# Editing an antibody Fv against a bromodomain

The target was a bromo domain-containing protein from Chordata: EQTPLQEALNQLIRQLQRKDPSAFFSFPVTDLVAPGYSSIIKRPMDFSTMKDKVKKECYKSLDELMVDFKIMCENAMIYNKPDTIYHKAARKLLHSGMKILSQVCIE

The starting Fv, with VH and VL each numbered sequentially: VH: QVQLVQSGAEVKKPGASVKVSCKASGYSFLRSLLHWVRQAPGQGLEWMGRIFPRAGDTKYAPRLQDRVTMTRDTSTSTVYMELSSLRSEDTAVYYCARQPEGESDYWGQGTTVTVSS VL: DVVMTQSPLSLPVTLGQPASISCKSSQSLQDDFGDNDLNWFQQRPGQSPRRLIYEASKRASGVPDRFSGSGSGTDFTLKISRVEAEDVGVYYCMQDYDILWTFGQGTRLEIK

Structure prediction before any mutation:
């Protein structure tokens, strides 16, 4: 019942999520979890939101998913200081995910 | 301000199970991973595993994964470590520790578990 | 699995003299960004461990500047420039790659 694009995007999200084994990025960050988060981060993003956007056909291309993936990782690097676990995890996830995304372009 | 307060000492017989608690306060419980580390008398530190309270996700040391279970209760900001099929070599002080963030470092006071017949 | 090997395992030192502890890992701890996931801990008698050094060379909060860390990849060193009586205890290196911890065997520092 999925379109070919939805299937490709869901498969891509699964590959990206395997690079987040601690599930740091699986769910939205709330101000209860991270004090002051909503005042600092204006475009929150996480894997569950990306999955919902695929389901609702909000993405027209892989590039649009890639933008949201970058925003997700960059948000964590903005909110968290460089020598914190979330910042380091986000930086590593961004690096690994961009490698996966470049390989998908090859097919 | 940040505190990790562990449950009291336990004396157990071989074959039993033990469940040690670690109550966190002074920070956002759901954001920080908690680790369990044990130390047998006169021995070094041994990492047992860790839990991410928000997701409930766990990773265990391979030597212990068949016997250790870590859980959390988000309503009480408490993490639990349960070790089953106890042996005399499980006699140790068990510590919980928060995953360090930058310069910070927080450890519980330790819980002595004695396994004797 | 990563193996962390410390030397020496026992280190008697005269007060006021320097001390040096080596830690070697079986795999490089350096990530793609040049950061080394290597920590040093101190455990004084009867106390919980206390982190001294993170990212191989950065001092944790409240740690005196006589403690310094160096090294990269597989070889790391903790140095105490002038040993004080309060430095007695066991020192551990620890790697935390992917938030999975491995401790070295420990080095017992004692005053001669």
């Amino acid at each position: 019942e999925q379109t070919p694009l939805q299937e490709a995007l869901n498969q891509l999200i699964r590959q990206l999520q395997r690079k987040d084994p601690s599930a740091f990025f699986s769910f939205p960050v709330t101000d209860l979890v991270a004090p002051g988060y909503s005042s600092i981060i204006k475009r929150p993003m996480d894997f569950s939101t990306m999955k919902d956007k695929v389901k609702k056909e909000c993405y027209k291309s892989l590039d649009e998913l890639m933008v949201d993936f970058k925003i997700m990782c960059e948000n964590a690097m903005i909110y968290n200081k460089p020598d914190t676990i979330y910042h380091k995890a986000a930086r590593k996830l961004l690096h690994s995910g961009m490698k996966i995304l470049s390989q998908v372009c090859i097919e | 301000q940040v505190q990790l307060v562990q449950s009291g000492a336990e004396v157990k017989k071989p074959g039993a199970s033990v469940k040690v608690s670690c109550k966190a306060s002074g920070y956002s419980f759901l954001r920080s991973l908690l680790h369990w580390v044990r130390q047998a008398p006169g021995q070094g530190l041994e990492w047992m595993g860790r839990i991410f309270p928000r997701a409930g996700d766990t990773k265990y040391a391979p030597r212990l994964q068949d016997r250790v279970t870590m859980t959390r209760d988000t309503s009480t900001s408490t993490v639990y470590m349960e070790l089953s099929s106890l042996r005399s070599e499980d006699t140790a002080v068990y510590y919980c520790a928060r995953q360090p963030e930058g310069e910070s470092d927080y450890w519980g006071q330790g819980t002595t578990v004695t396994v004797s017949s | 699995d990563v193996v962390m090997t410390q030397s020496p395992l026992s280190l008697p030192v005269t007060l006021g003299q320097p001390a040096s502890i080596s830690c070697k890992s079986s795999q490089s701890l350096q990530d793609d960004f040049g950061d080394n996931d290597l920590n040093w801990f101190q455990q004084r008698p009867g106390q919980s461990p206390r982190r001294l050094i993170y990212e191989a060379s950065k001092r944790a909060s409240g740690v005196p500047d006589r403690f310094s860390g160096s090294g990269s990849g597989t070889d790391f060193t903790l140095k105490i420039s002038r040993v004080e009586a309060e430095d007695v205890g066991v020192y551990y290196c620890m790697q935390d790659y992917d938030i999975l911890w491995t401790f070295g065997q420990g080095t017992r520092l004692e005053i001669k």

All structures and outcomes here were predicted by a model, and none was tested experimentally.

## The VH loops and the target's loops

With VH E101L and G102H, the first candidate likely ranked far below the starting design, the initial reference, as a binder. In CDR-H3, E101 had rested against target T84 and I85 and hydrogen-bonded to the I85 backbone, while G102 had made a backbone-to-backbone hydrogen bond with target D83. A leucine side chain cannot hydrogen-bond, which may have mattered, but the new complex was too uncertain to inspect.

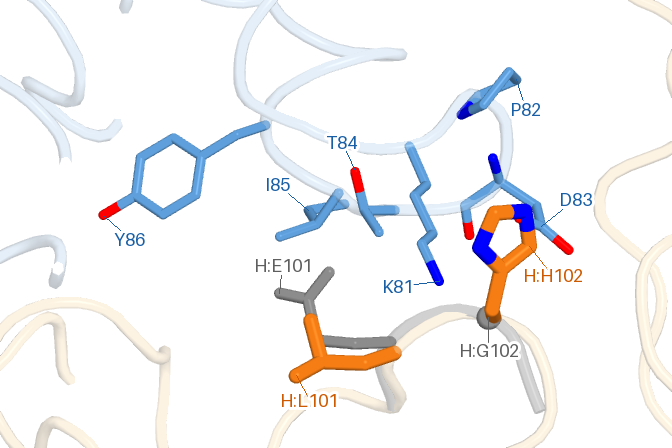
VH E101L and G102H overlaid on the reference pose near target D83, T84 and I85, with old side chains gray, new ones orange and target residues blue. The close-ups each come from a single predicted structure, whose polar contacts are dashed; the discussion ignores those that don't recur across predictions.

Binding was evaluated for VH E101D with VL D32E, and the pair was predicted to hurt it badly. Both edits kept their charge, shortening the acid beside target I85 and lengthening one that had grazed target H95. No reliable pose emerged, and the old contacts did not explain so large a loss.

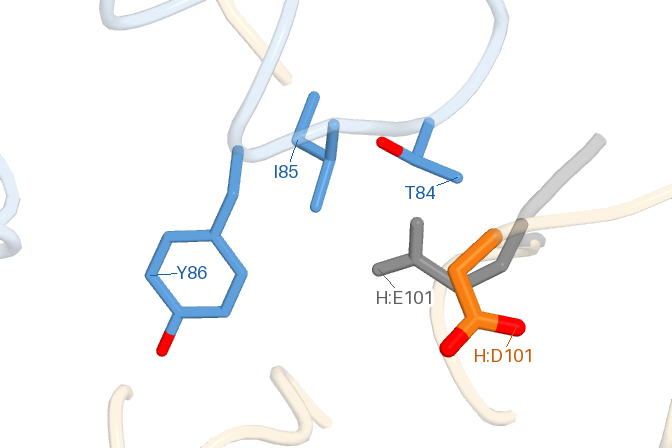
VH E101D overlaid on the reference pose beside target T84, I85 and Y86.

Carrying VH R31V, E101Q and G102R, the next candidate was expected to bind far worse than the reference. R31, in CDR-H1, had lain against target V33 and Y86 and hydrogen-bonded to target N80, with a further bond from its backbone to Y86. Valine lacks arginine's reach and polar tip, but with CDR-H3 also altered and no dependable structure, the cause stayed open.

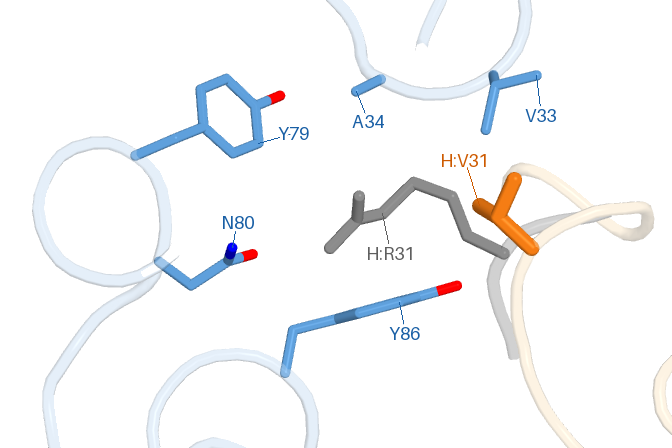
VH R31V overlaid on the reference pose among target V33, N80 and Y86.

The verdict on VH R50S with R54W was a probably neutral change in binding. Serine gave up a hydrogen bond to target S22. Tryptophan stayed against target V33 but lost arginine's bonds to the backbone of target F27 and P28. New nonpolar contacts, VH L30 with target L32 and VH A55 with target F27, may have compensated. The reference stayed as it was.

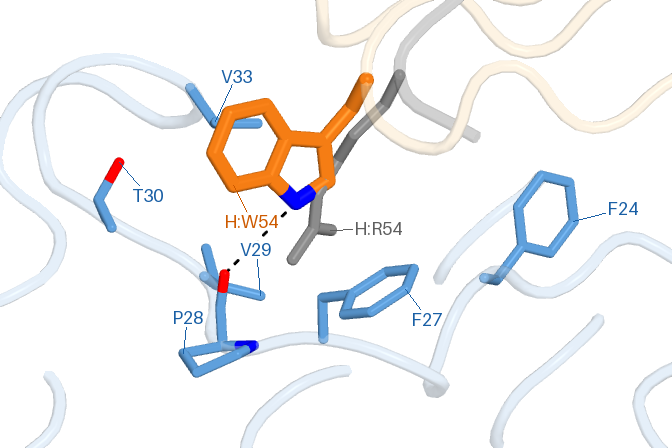
VH R54W beside target F27, P28 and V33.

## CDR-L1 at the target helix, and the VH loops alongside

The binder was changed by VH S28K, VL D35R and VL Y54F, and what followed was a large predicted impairment. VL D35 had formed a salt bridge with target R91, so arginine there plausibly turned attraction into repulsion. VH S28 and VL Y54 had also supplied hydrogen bonds, to the target's V33 backbone and D83 respectively. The model could not settle on a pose, and any of the three edits could have contributed.

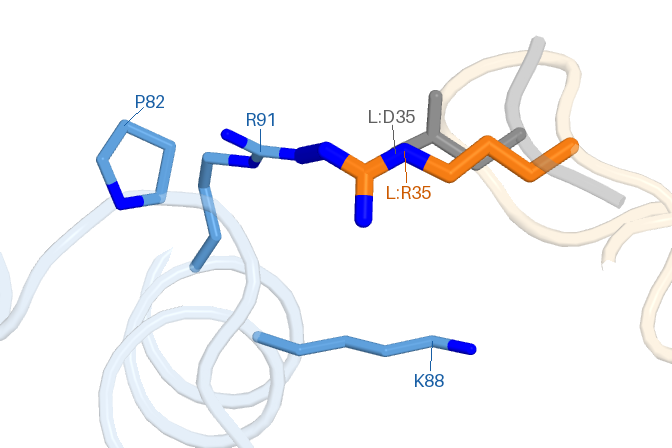
VL D35R near target K88 and R91.

With VH L33P, VH R54Y and VL D32E, the candidate likely ranked above the reference as a binder. Proline met target I85 where leucine had met target F24. Tyrosine kept the contact with target V33 without arginine's bonds to the target backbone, and the longer VL E32 settled against target H95. VH L30 also reached target L32, although hydrogen bonds to target S22 and I85 disappeared. Better packing may have outweighed those losses, and all three edits entered the new reference.

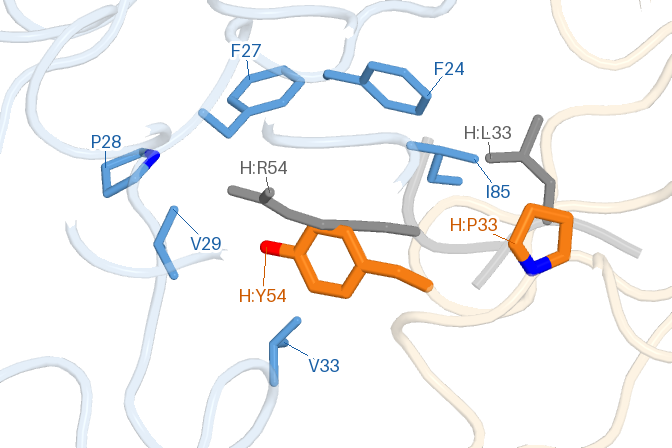
VH R54Y and L33P with target F24, P28, V33 and I85.

When VH E101T and VL D31W were evaluated together, they sharply hurt modelled binding. VH E101 had touched target T84, and VL D31 had formed a salt bridge with target K92. Tryptophan put a large neutral ring in place of that acid, a plausible cost beside a lysine, though there was no trustworthy pose to confirm it.

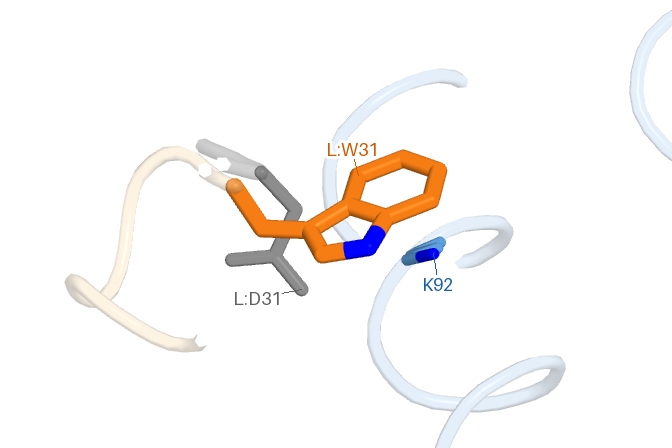
VL D31W overlaid on the reference pose next to target K92.

A candidate carrying VH R31S, VH E103D and VL E32R was predicted to bind much worse than the reference, and could not be placed reliably. Serine was probably too short to replace R31's hydrogen bond to target N80. VL E32R reversed the charge beside target H95, on a helix already rich in basic residues. VH E103 had only brushed target D83, making its edit a less obvious suspect.

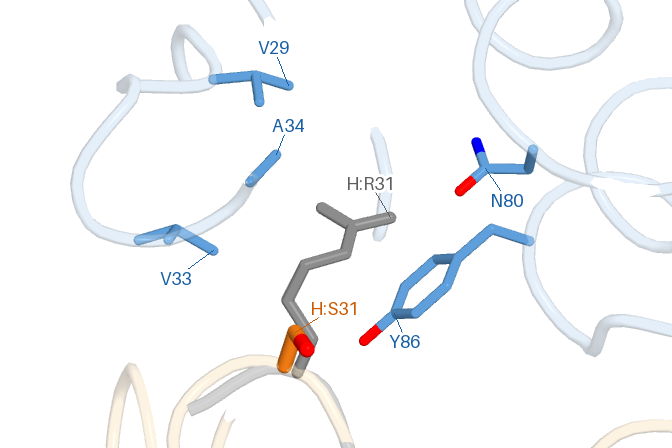
VH R31S overlaid on the reference pose near target V33, N80 and Y86.

VH G102D with VL F33Y probably made a far worse binder. The glycine had sat at the edge of target D83, where an added acid could be repelled. VL F33 had nestled against target R91, K92 and H95, where an extra hydroxyl might be hard to accommodate. Without a credible pose, both explanations remained guesses.

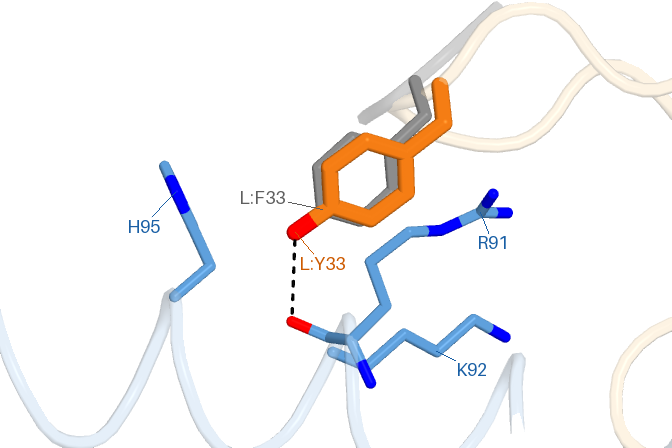
VL F33Y beside target R91, K92 and H95.

The edits VH A55I and VL D37E came next, and the result was a predicted enhancement of binding. Alanine had made no lasting contact, whereas the larger isoleucine reached the ring of target F27. VL D37 had only skimmed target K88 and K92, while glutamate, one carbon longer, formed a salt bridge with K92. VH R50 and Y54 also gained hydrogen bonds to the backbone of target S22 and P28, respectively. Extra reach may have helped at either site, and both edits were carried forward.

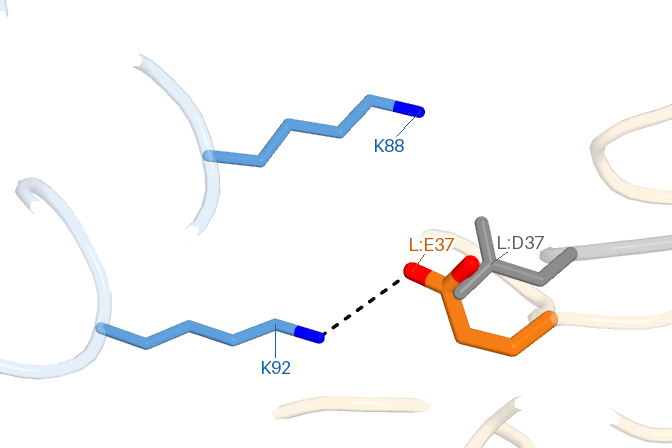
VL D37E with target K88 and K92.

With VH E101Y, VL D35A and VL I99L, the candidate likely fell far below this new reference as a binder. Alanine removed the acid paired with target R91, tyrosine added bulk where glutamate had bonded to the target I85 backbone, and leucine reshaped a side chain touching target P21 and S22. Losing two acidic contacts was a plausible cause, but the pose was unresolved.

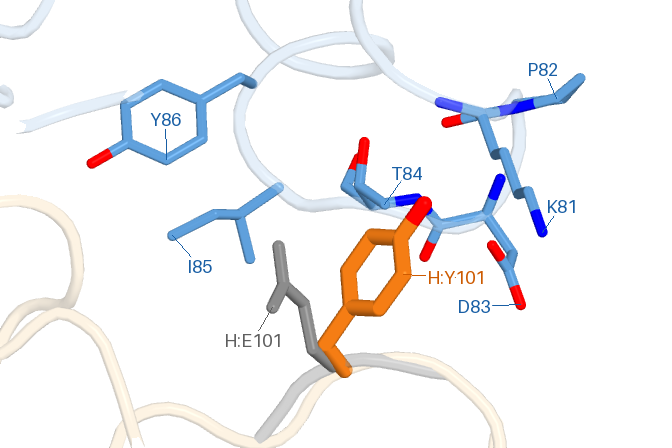
VH E101Y overlaid on the reference pose near target D83, T84 and I85.

## Around target F24, I85 and Y86

Evaluated as a pair, VH S32D and F52V hurt predicted binding. F52, in CDR-H2, had pressed against the rings of target F24 and Y86, which the smaller valine scarcely reached. VH position 32 only grazed Y86 before and after. Lost aromatic packing was the simplest reading, though the added charge could not be ruled out.

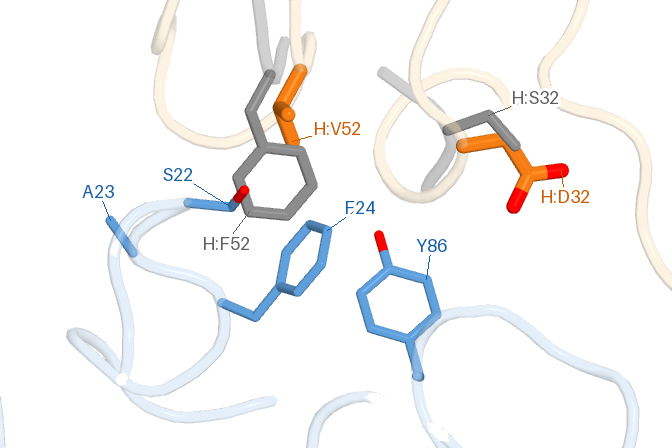
VH F52V and S32D with target A23, F24 and Y86.

Carrying VH S32Y, VH G102Y and VL E37D, the binder was expected to perform like the reference, which was retained. VH Y102 traded glycine's backbone hydrogen bond for packing against target D83 and T84, while VH Y32 made only glancing contacts. The restored VL D37 still paired with target K92, so that salt bridge did not strictly require glutamate.

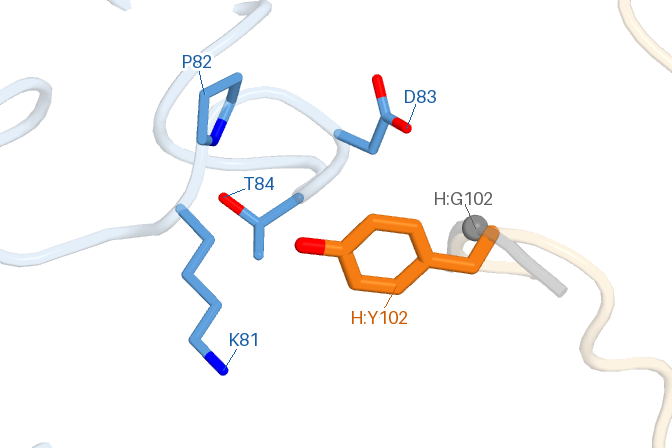
VH G102Y beside target D83 and T84.

For VH P33F, Y54F and P100I, the verdict was probably a far worse binder. P33 had touched target F24, Y54 had hydrogen-bonded to the target P28 backbone, and P100 had lightly brushed target I85. Replacing two prolines with larger residues may have changed the loops' shape or crowded the interface, but no convincing complex was available to show it.

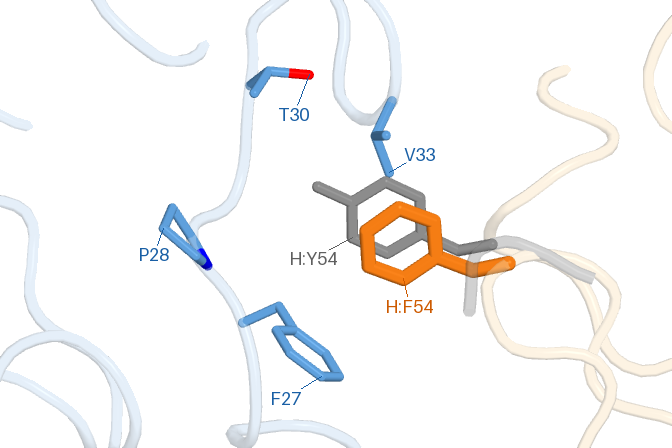
VH Y54F near target F27, P28 and V33.

The binder was changed by VH R31A and Q99F, and a steep drop in predicted binding followed, with no well-defined pose. Alanine could not reproduce arginine's side-chain contacts with target V33, N80 and Y86, and phenylalanine added bulk where glutamine had met target I85. Once again a large loss accompanied the removal of VH R31, though never as a lone edit.

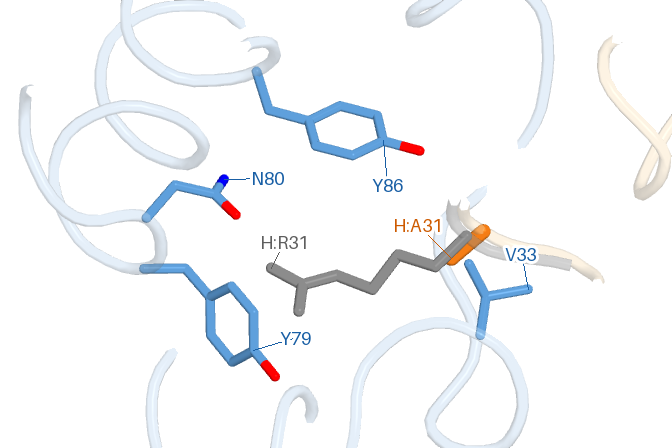
VH R31A overlaid on the reference pose among target V33, N80 and Y86.

## Around target D83 and V33

With VH S28T, E101D and E103P, the candidate likely outranked the reference as a binder. Threonine, with its extra methyl group, made fuller contact with target V33. D101 preserved glutamate's contacts with target T84 and I85, including the hydrogen bond. P103 hardly touched target D83, but that residue gained a hydrogen bond from VL Y54 and a salt bridge with VL K58, while also nearing the like-charged VL E55.

All three edits joined the reference. Since VH E101D had earlier been part of a large predicted loss, its effect seemed to depend on its surroundings, perhaps on proline stiffening the loop.

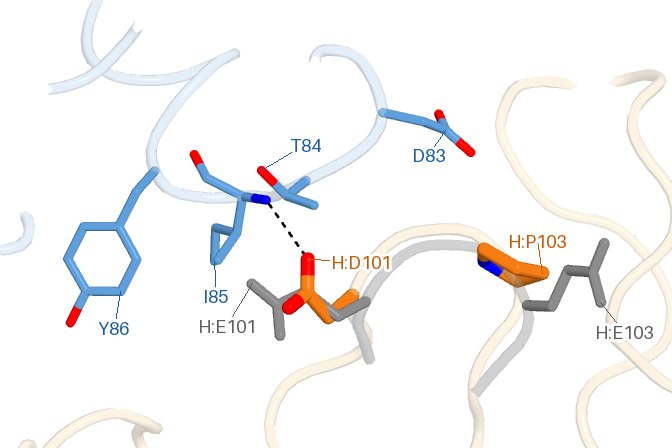
VH E101D and E103P with target D83, T84 and I85.

Binding was evaluated for VH P33L, VH Y54F and VL I99V, which together neither helped nor hurt in the model and were not kept. Leucine still met target F24, and valine touched target P21 as well as S22. Phenylalanine held on to target V33 without the bond to target P28. The tyrosine hydroxyl thus looked dispensable, pointing to VH P33F or P100I as the likelier source of the earlier loss involving VH Y54F.

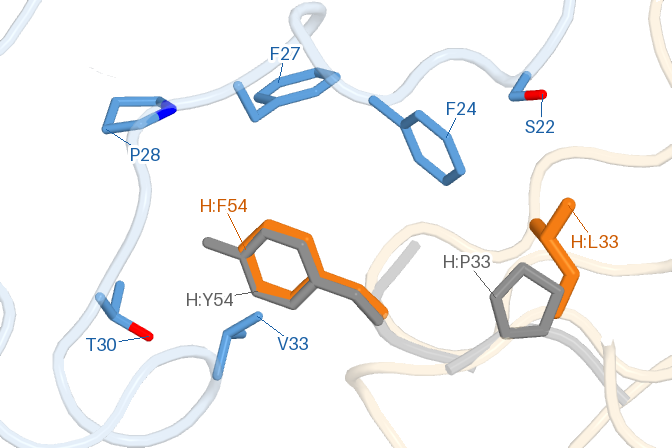
VH Y54F and P33L with target F24, P28 and V33.

Carrying VH Q99M and G102K, the candidate was predicted to bind worse than the reference. Methionine made less contact with target I85 than glutamine had. Lysine lost glycine's backbone bond to target D83 and brought a positive charge close to target K88. The hydrogen bond from VH D101 to target I85 and the salt bridge from VL K58 to target D83 also vanished, suggesting that the disturbance spread beyond the edited residues.

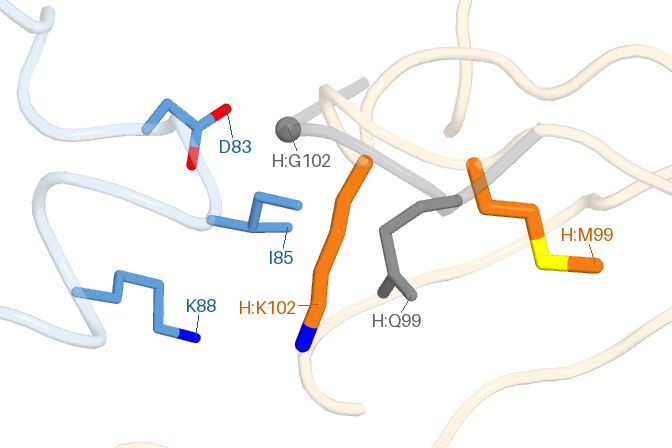
VH G102K and Q99M near target D83, I85 and K88.

## The whole interface

The best design carried VH S28T, L33P, R54Y, A55I, E101D and E103P, with VL D32E and D37E. It was predicted to bind far better than the start, although confidence in its modelled interface was only moderate.

Its sequence: VH: QVQLVQSGAEVKKPGASVKVSCKASGYTFLRSPLHWVRQAPGQGLEWMGRIFPYIGDTKYAPRLQDRVTMTRDTSTSTVYMELSSLRSEDTAVYYCARQPDGPSDYWGQGTTVTVSS VL: DVVMTQSPLSLPVTLGQPASISCKSSQSLQDEFGDNELNWFQQRPGQSPRRLIYEASKRASGVPDRFSGSGSGTDFTLKISRVEAEDVGVYYCMQDYDILWTFGQGTRLEIK

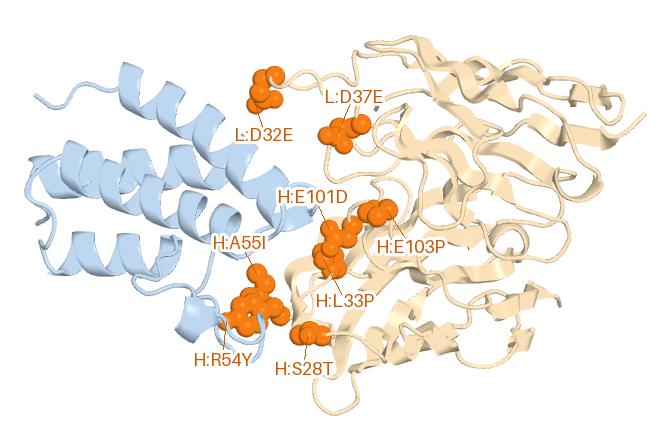
The final complex, with the target pale blue, the binder pale orange and side chains that differ from the start as orange spheres.

On the target's loops, the predictions favored nonpolar packing around a few hydrogen bonds. That meant arginine at VH 31 reaching target N80 and Y86, an aromatic ring at VH 52 against target F24, another at VH 54 against target V33, and a hydrophobic side chain at VH 55 long enough to meet target F27. Threonine suited VH 28, and either proline or leucine suited VH 33. In CDR-H3, they favored glutamine at VH 99 and an acid at VH 101 bonded to the target I85 backbone, with glycine at VH 102, where tyrosine was also tolerated.

Along the target's basic helix, they favored acids at VL 31, 35 and 37 to pair with target R91 and K92, and glutamate at VL 32 beside target H95, all surrounding the ring of VL F33.

The predictions argued against shrinking VH 31 or 52, removing the acid at VH 101, placing a charge at VH 102, and neutralizing or reversing the CDR-L1 acids. Because every candidate combined edits, these preferences were inferences, best supported where they recurred, as at VH 31, VH 101 and VL 35.